Interviewer: What is the target?

Designer: A DUF3888 domain-containing protein from Mesobacillus maritimus, possibly just one domain of it.

Interviewer: And the site?

Designer: A surface of loops and helical stretches, faced by a two-helix minibinder of 64 residues. All structures and binding changes here are computed predictions, not observations.

Interviewer: The target sequence is: MKKAMSVFLFLTIILTYQIPHPAGKTNHFSDTKELLYQDMLMTLLGPEIDCKVNDYYSKIINVEPTVYPYQIEVIKAERIGEDRTFHFLLVLDVAPVVGPHIQVGIDRFTFELAPGINQSQYKLVKFEHLETFELPTHWKHIYR

The binder starts as: MSVKERLEAAKNKLKERIREITEALQEKIENGDTSNPEILREMIEEIEFLTGDVAELEEELKKL

In silico complex, binder last:
Amino acid sequence: MKKAMSVFLFLTIILTYQIPHPAGKTNHFSDTKELLYQDMLMTLLGPEIDCKVNDYYSKIINVEPTVYPYQIEVIKAERIGEDRTFHFLLVLDVAPVVGPHIQVGIDRFTFELAPGINQSQYKLVKFEHLETFELPTHWKHIYR
Amino acid sequence: MSVKERLEAAKNKLKERIREITEALQEKIENGDTSNPEILREMIEEIEFLTGDVAELEEELKKL
């Protein structure tokens, strides 16, 4: 009987959130493959991003913010040098959140990626805190 | 952006992600790809989690 109830809940969720698809979007197909590779890359960079975010925010808020990979925006991704040179520059904007995805700031990460640059094959070469956001009244107490 | 505008944006982003996961579940059901129940459970749990956050954002918006 529990399996039947789970299936019923599952079907109810699908029907509730069913929405029309936009017609024939090339961004949808192209973004799907690019998004896949981007998600893979953000998964690999996640620990370094989390470490730096926690280090910075521990000085300004009294809770640990969360960085979700889908809240990372690629600002720039480029190859340094000639075609097929495996030396890359990656600039990301990261949006740490608290509670129900309430953004506390926006931070820019500049990574250099290359074989042999270090043990992980990438290096954080610049961190810029771009903005600290005003929080709703019930959340303002988390600021130090 | 104002606090209200940022909360509305956060809510809209979460609704979009819920929509994406829901569409992926629908595709799996339509294709009969239900042989791995752990994956299906994880997708449902993420939808429930994000839906809870949307509800919390709606409550925060009412307080503004």

Each mutant edits the binder and is compared with the incumbent, the best design so far. What does Leu14→Lys + Gln26→Tyr + Ile44→Leu do?

Designer: It comes out far behind in the prediction. The original residues rest against the target's His101, Ile14 and Phe10, respectively. The mutant cannot be placed reliably, so the responsible edit is unclear.

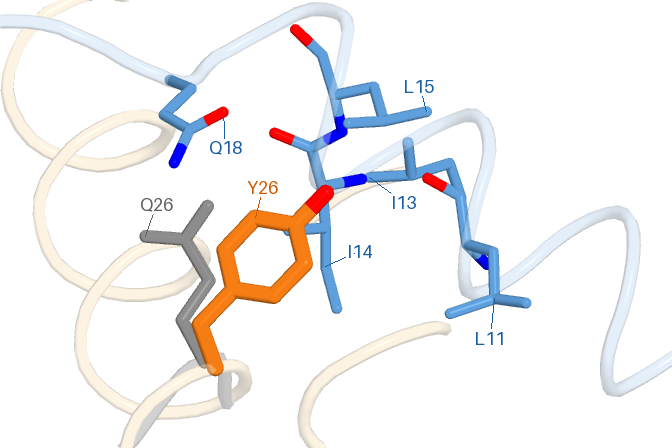
Gln26→Tyr, overlaid on the earlier pose near the target's Ile14 and Gln18, with old side chains gray, new ones orange and target residues blue. Only one of the repeated predictions is pictured each time, with dashes for its possible hydrogen bonds; the text follows the consensus of the predictions, so the two can differ.

Interviewer: What about Ala10→Asp + Glu27→Ser + Glu60→Leu?

Designer: This comes out ahead and becomes the incumbent. In the first helix, Ala10 only grazed the target's His101, whereas Asp10 meets its Ile102 and hydrogen-bonds to its Gln103 backbone. The binder repositions, and its Arg6 and Lys13 also bond to Gln103, though Arg6 releases the target's Glu134 backbone. In the second helix, Leu60 keeps the target's His138 but gives up glutamate's bond to Trp139. Position 27 makes no lasting contact. The new bonds plausibly help, but no edit is isolated.

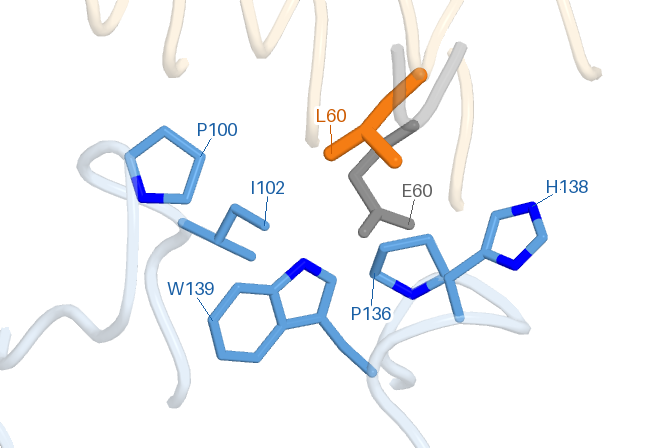
Glu60→Leu beside the target's Ile102, His138 and Trp139.

Interviewer: And Glu42→Arg + Leu64→Glu?

Designer: The prediction puts it ahead, so both edits carry forward. Position 42 stays off the target. The terminal Leu64 had no stable partner, but Glu64 lies against the target's Pro136 and hydrogen-bonds to Thr137, including its backbone, probably anchoring that end. As the binder resettles, Leu60 gains the target's Ile102 and Trp139, Ile47 gains its Phe10, and Leu57 loses its Ile102.

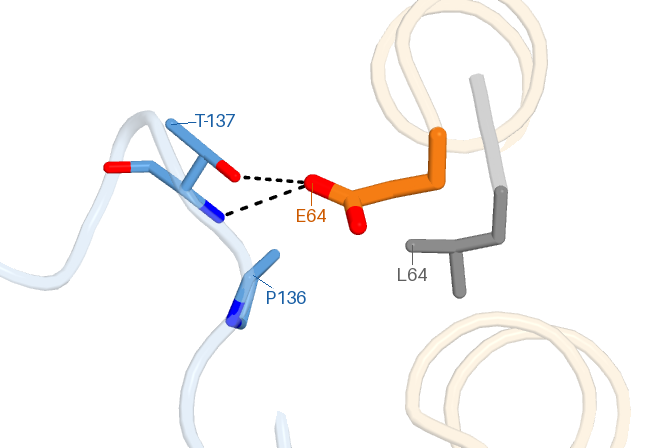
Leu64→Glu beside the target's Pro136 and Thr137.

Interviewer: How does Leu60→Glu + Lys63→Arg fare?

Designer: Far behind, with no dependable modelled arrangement. Lys63 had no regular partner, while Leu60 sat against the target's Ile102, His138 and Trp139. A charge may suit that largely nonpolar patch less well.

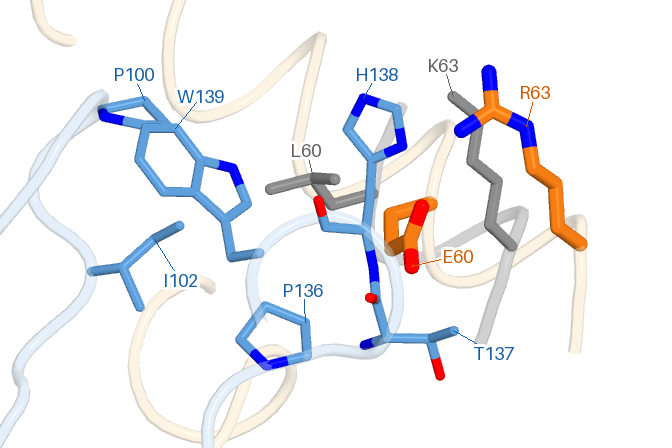
Leu60→Glu + Lys63→Arg, overlaid on the earlier pose near the target's His138 and Trp139.

Interviewer: Suppose it is Asn12→Ala + Lys13→Asn + Leu60→Glu?

Designer: That also lands far behind in the prediction, and its placement is uncertain. Asn12 did not engage the target. Besides replacing Leu60, this shortens residue 13, which may put the target's Gln103 out of reach.

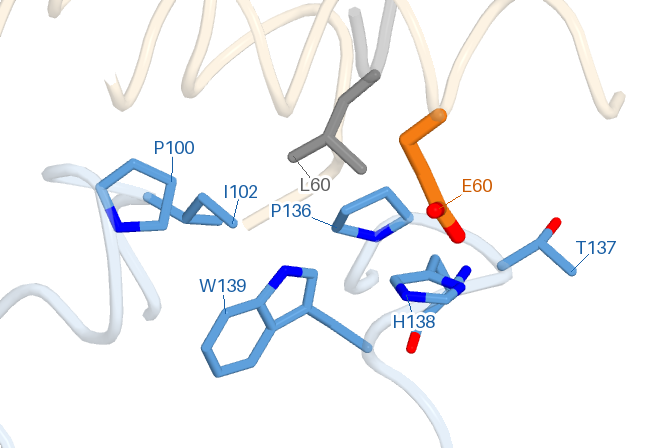
Leu60→Glu, overlaid on the earlier pose near the target's Ile102, His138 and Trp139.

Interviewer: What happens with Lys13→Glu + Glu23→Asp + Leu57→Phe?

Designer: It falls far behind. Phe57 extends leucine's contact with the target's Pro100 to His101 and Ile102, but the binder moves and Asp10 loses Ile102. Glu13 merely brushes the target's Gln71 and Gln103, without lysine's hydrogen bond, and Asp23 loses a faint touch on its Asn27 and Phe29. The ring's wider contact evidently does not compensate.

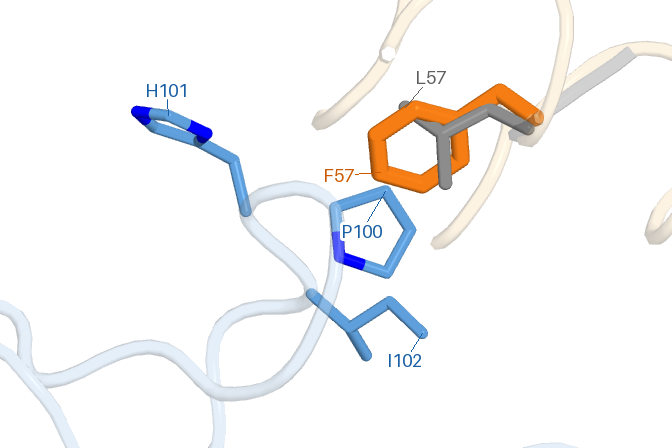
Leu57→Phe beside the target's Pro100, His101 and Ile102, with the old binder overlaid on the new pose.

Interviewer: And Leu14→Val + Glu45→Asp + Leu60→Glu?

Designer: It comes out about level, so the incumbent stays. Val14 preserves contact with the target's His101, though Phe49 loses it, and position 45 remains unengaged. Glu60 only skims the target's Pro136, His138 and Trp139. The contacts don't explain why losing leucine is tolerated here.

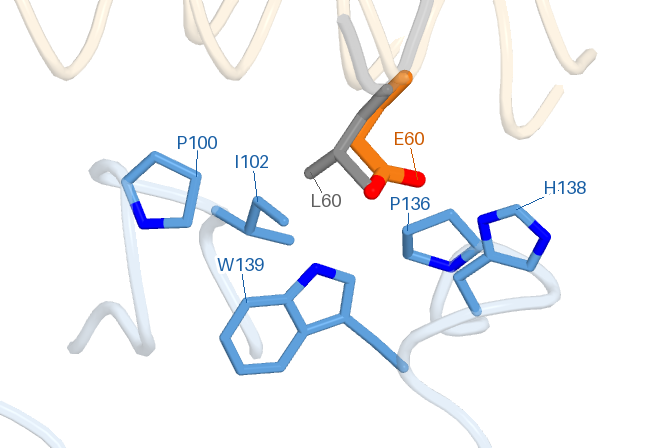
Leu60→Glu near the target's Pro136, His138 and Trp139.

Interviewer: What of Leu60→Glu + Lys62→Glu?

Designer: The prediction places it behind. Glu60 touches the target's His138 and hydrogen-bonds to Trp139, but lacks leucine's contact with Ile102. Asp10 gains contact with the target's Gln103, while position 62 has no partner either way. Leucine seems the safer choice at 60, although glutamate's cost varies with the accompanying edits.

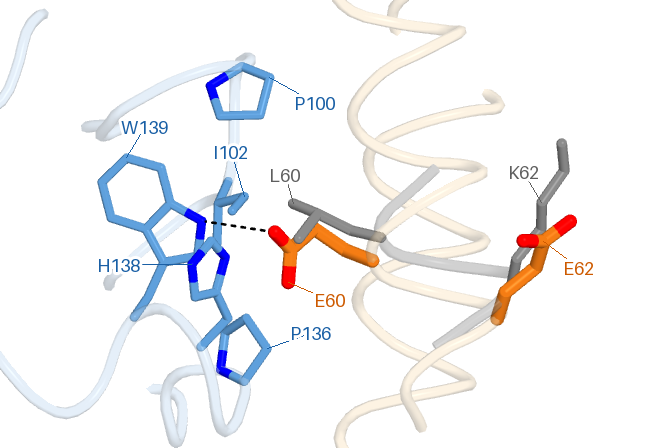
Leu60→Glu + Lys62→Glu, with the target's Ile102, His138 and Trp139.

Interviewer: How about Arg6→Phe + Lys13→Met + Arg19→Gln?

Designer: This mutant comes out behind. Phe6 keeps the target's Phe133 and Met13 finds its Tyr70 and Gln71, but both hydrogen bonds to its Gln103 disappear, a likely cost of going nonpolar. Position 19 is uninvolved. The binder also shifts, separating Ile47 from the target's Phe10 and Leu60 from its His138.

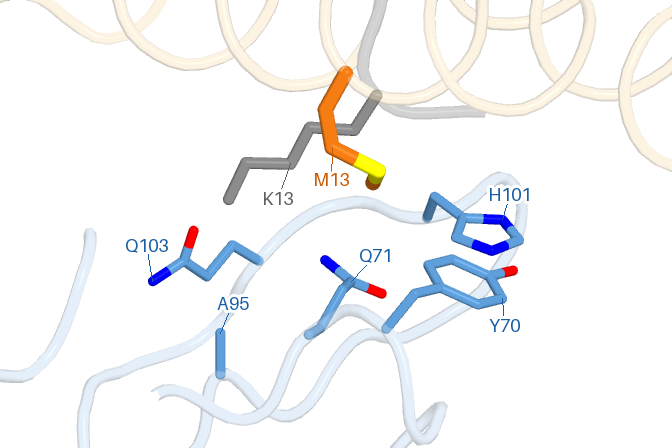
Lys13→Met near the target's Tyr70, Gln71 and Gln103.

Interviewer: Ser2→Thr + Ser35→Gly?

Designer: The prediction is essentially unchanged, and neither edit is kept. Both sit in binder loops and hold no contact with the target before or after.

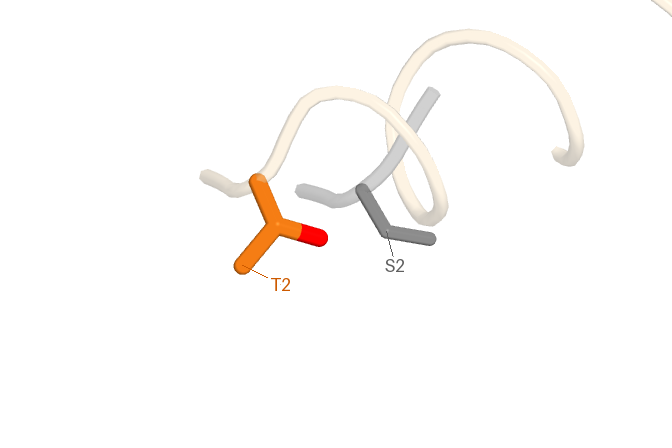
Ser2→Thr, with no target residue close enough to draw.

Interviewer: Where does Arg6→Leu + Glu64→Lys land?

Designer: Far behind, without a trustworthy predicted fit. Leucine cannot make arginine's side-chain bond to the target's Gln103, and lysine reverses the charge that faced its Thr137. Either could be responsible.

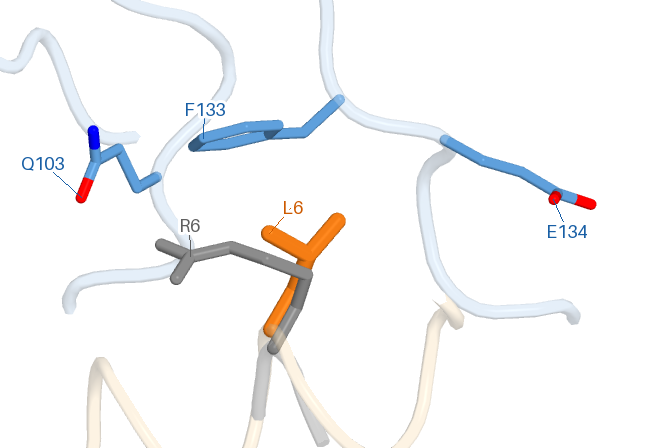
Arg6→Leu, overlaid on the earlier pose near the target's Gln103 and Phe133.

Interviewer: And Leu7→Phe + Glu64→Leu?

Designer: It trails far behind in the prediction. Phe7 retains leucine's target partners, Ile102 and Pro136, but Leu64 loses Pro136 and the bonds to Thr137. The binder moves, taking Leu60 off the target's Ile102 and His138, and Ile47 off its Phe10. That fits an anchoring role for Glu64, though the bulkier Phe7 could contribute.

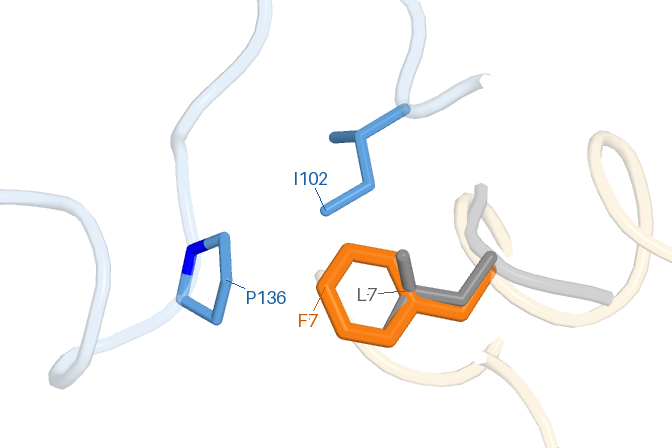
Leu7→Phe beside the target's Ile102 and Pro136.

Interviewer: What does Ile18→Tyr + Glu23→Leu give?

Designer: A mutant far behind, with no convincing modelled placement. Ile18 had no persistent target contact, and Glu23 only grazed the target's Asn27 and Phe29, so the contacts don't account for the drop.

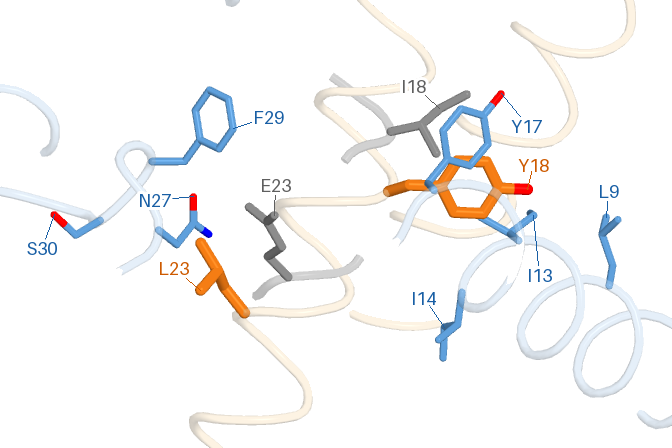
Ile18→Tyr + Glu23→Leu, overlaid on the earlier pose near the target's Tyr17, Asn27 and Phe29.

Interviewer: What about Glu23→Gly + Lys28→Arg + Glu45→Asp?

Designer: It comes out roughly even and is not adopted. Gly23 still brushes the target's Phe29, positions 28 and 45 stay unengaged, and Ile47 loses the target's Phe10. The Glu23 side chain appears dispensable.

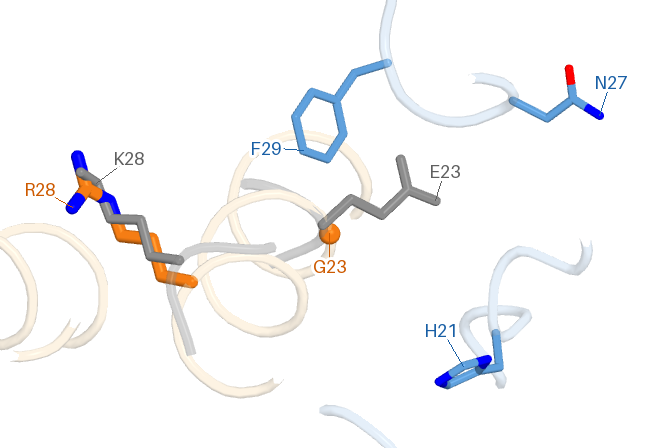
Glu23→Gly + Lys28→Arg near the target's His21, Asn27 and Phe29.

Interviewer: And Arg6→Lys + Thr51→Val?

Designer: Predicted binding is about level, leaving the incumbent in place. Lys6 keeps the target's Phe133 and bonds to its Gln103 backbone, suggesting another long, positive donor can serve. Val51 gains a faint touch on the target's Tyr17, while Ile47 loses its Phe10 and Leu60 its His138.

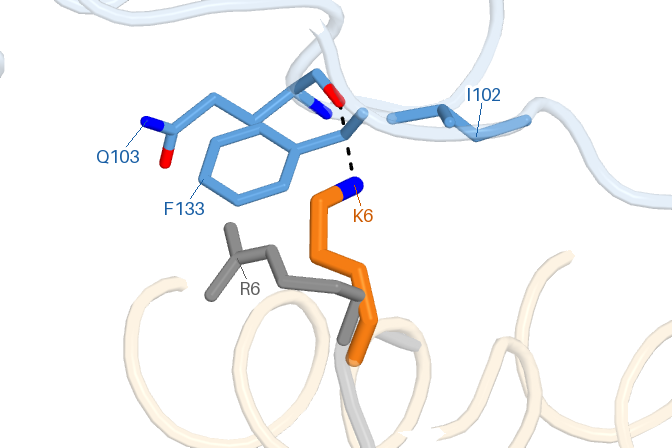
Arg6→Lys beside the target's Gln103 and Phe133.

Interviewer: How does Leu14→Phe + Arg19→Val + Glu23→Phe compare?

Designer: The prediction leaves it far behind and cannot settle on an arrangement. Leu14 lay against the target's His101, where a ring may be too bulky. Positions 19 and 23 had little or no target contact, but their edits cannot be ruled out.

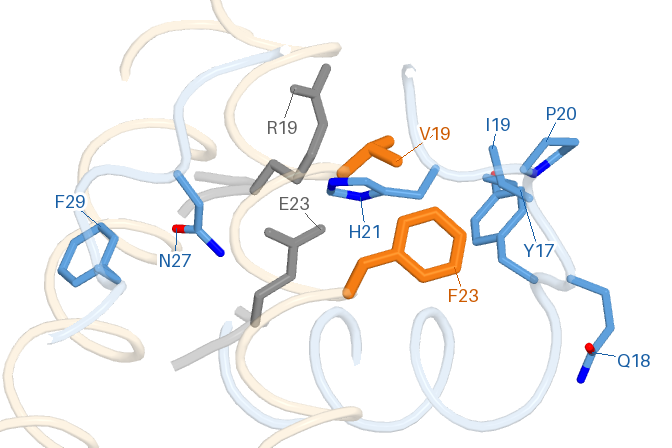
Arg19→Val + Glu23→Phe, overlaid on the earlier pose near the target's Ile19, Asn27 and Phe29.

Interviewer: And Val3→Ile + Leu7→Arg?

Designer: That comes out far behind. Ile3 keeps valine's contacts with the target's Glu134 and Pro136. Arg7 retains Pro136 but loses the target's Ile102, so a charge in this nonpolar spot is the likelier cause.

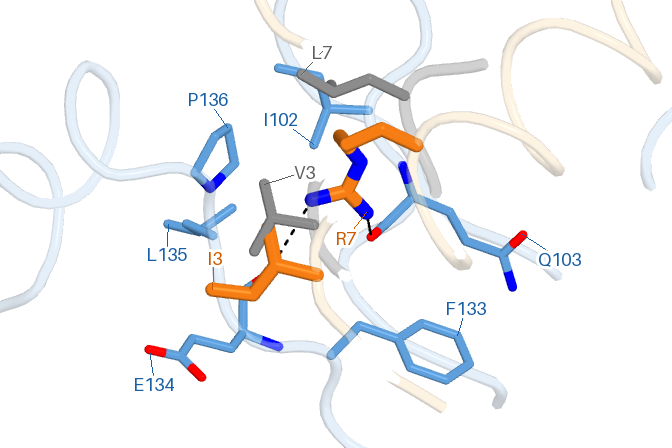
Val3→Ile + Leu7→Arg near the target's Ile102, Glu134 and Pro136.

Interviewer: Which design is best overall?

Designer: The one carrying Ala10→Asp + Glu27→Ser + Glu42→Arg + Glu60→Leu + Leu64→Glu. It comes out far ahead of the start in the prediction, with a confidently modelled interface.

Its sequence is: MSVKERLEADKNKLKERIREITEALQSKIENGDTSNPEILRRMIEEIEFLTGDVAELEELLKKE

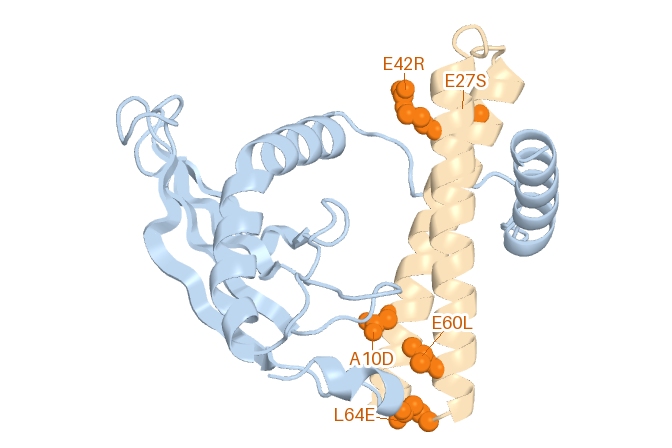
The whole final complex, with the target pale blue, the binder pale orange and side chains that differ from the start as orange spheres.

Interviewer: What does this target want from a binder?

Designer: The predictions favor aliphatic side chains combined with well-placed hydrogen bonds, though every mutant combines edits, so individual roles are inferred. Leucine suits binder position 7, against the target's Ile102 and Pro136, and position 60, against its Ile102, His138 and Trp139. Leucine or valine at 14 covers its His101.

Around the target's Gln103, they favor arginine or lysine at 6, aspartate at 10 and lysine at 13. Glutamate at 64 suits its Thr137. The binder's Phe49, Asp53, Glu56 and Leu57 cover the target's Pro100 and His101, while Leu25, Ile44 and Ile47 meet its Phe10, though these are little tested.

They argue against stripping the hydrogen-bonding groups from 6, 13 or 64, putting charge at 7, 14 or, less consistently, 60, and adding aromatic bulk at 7, 14 or 57.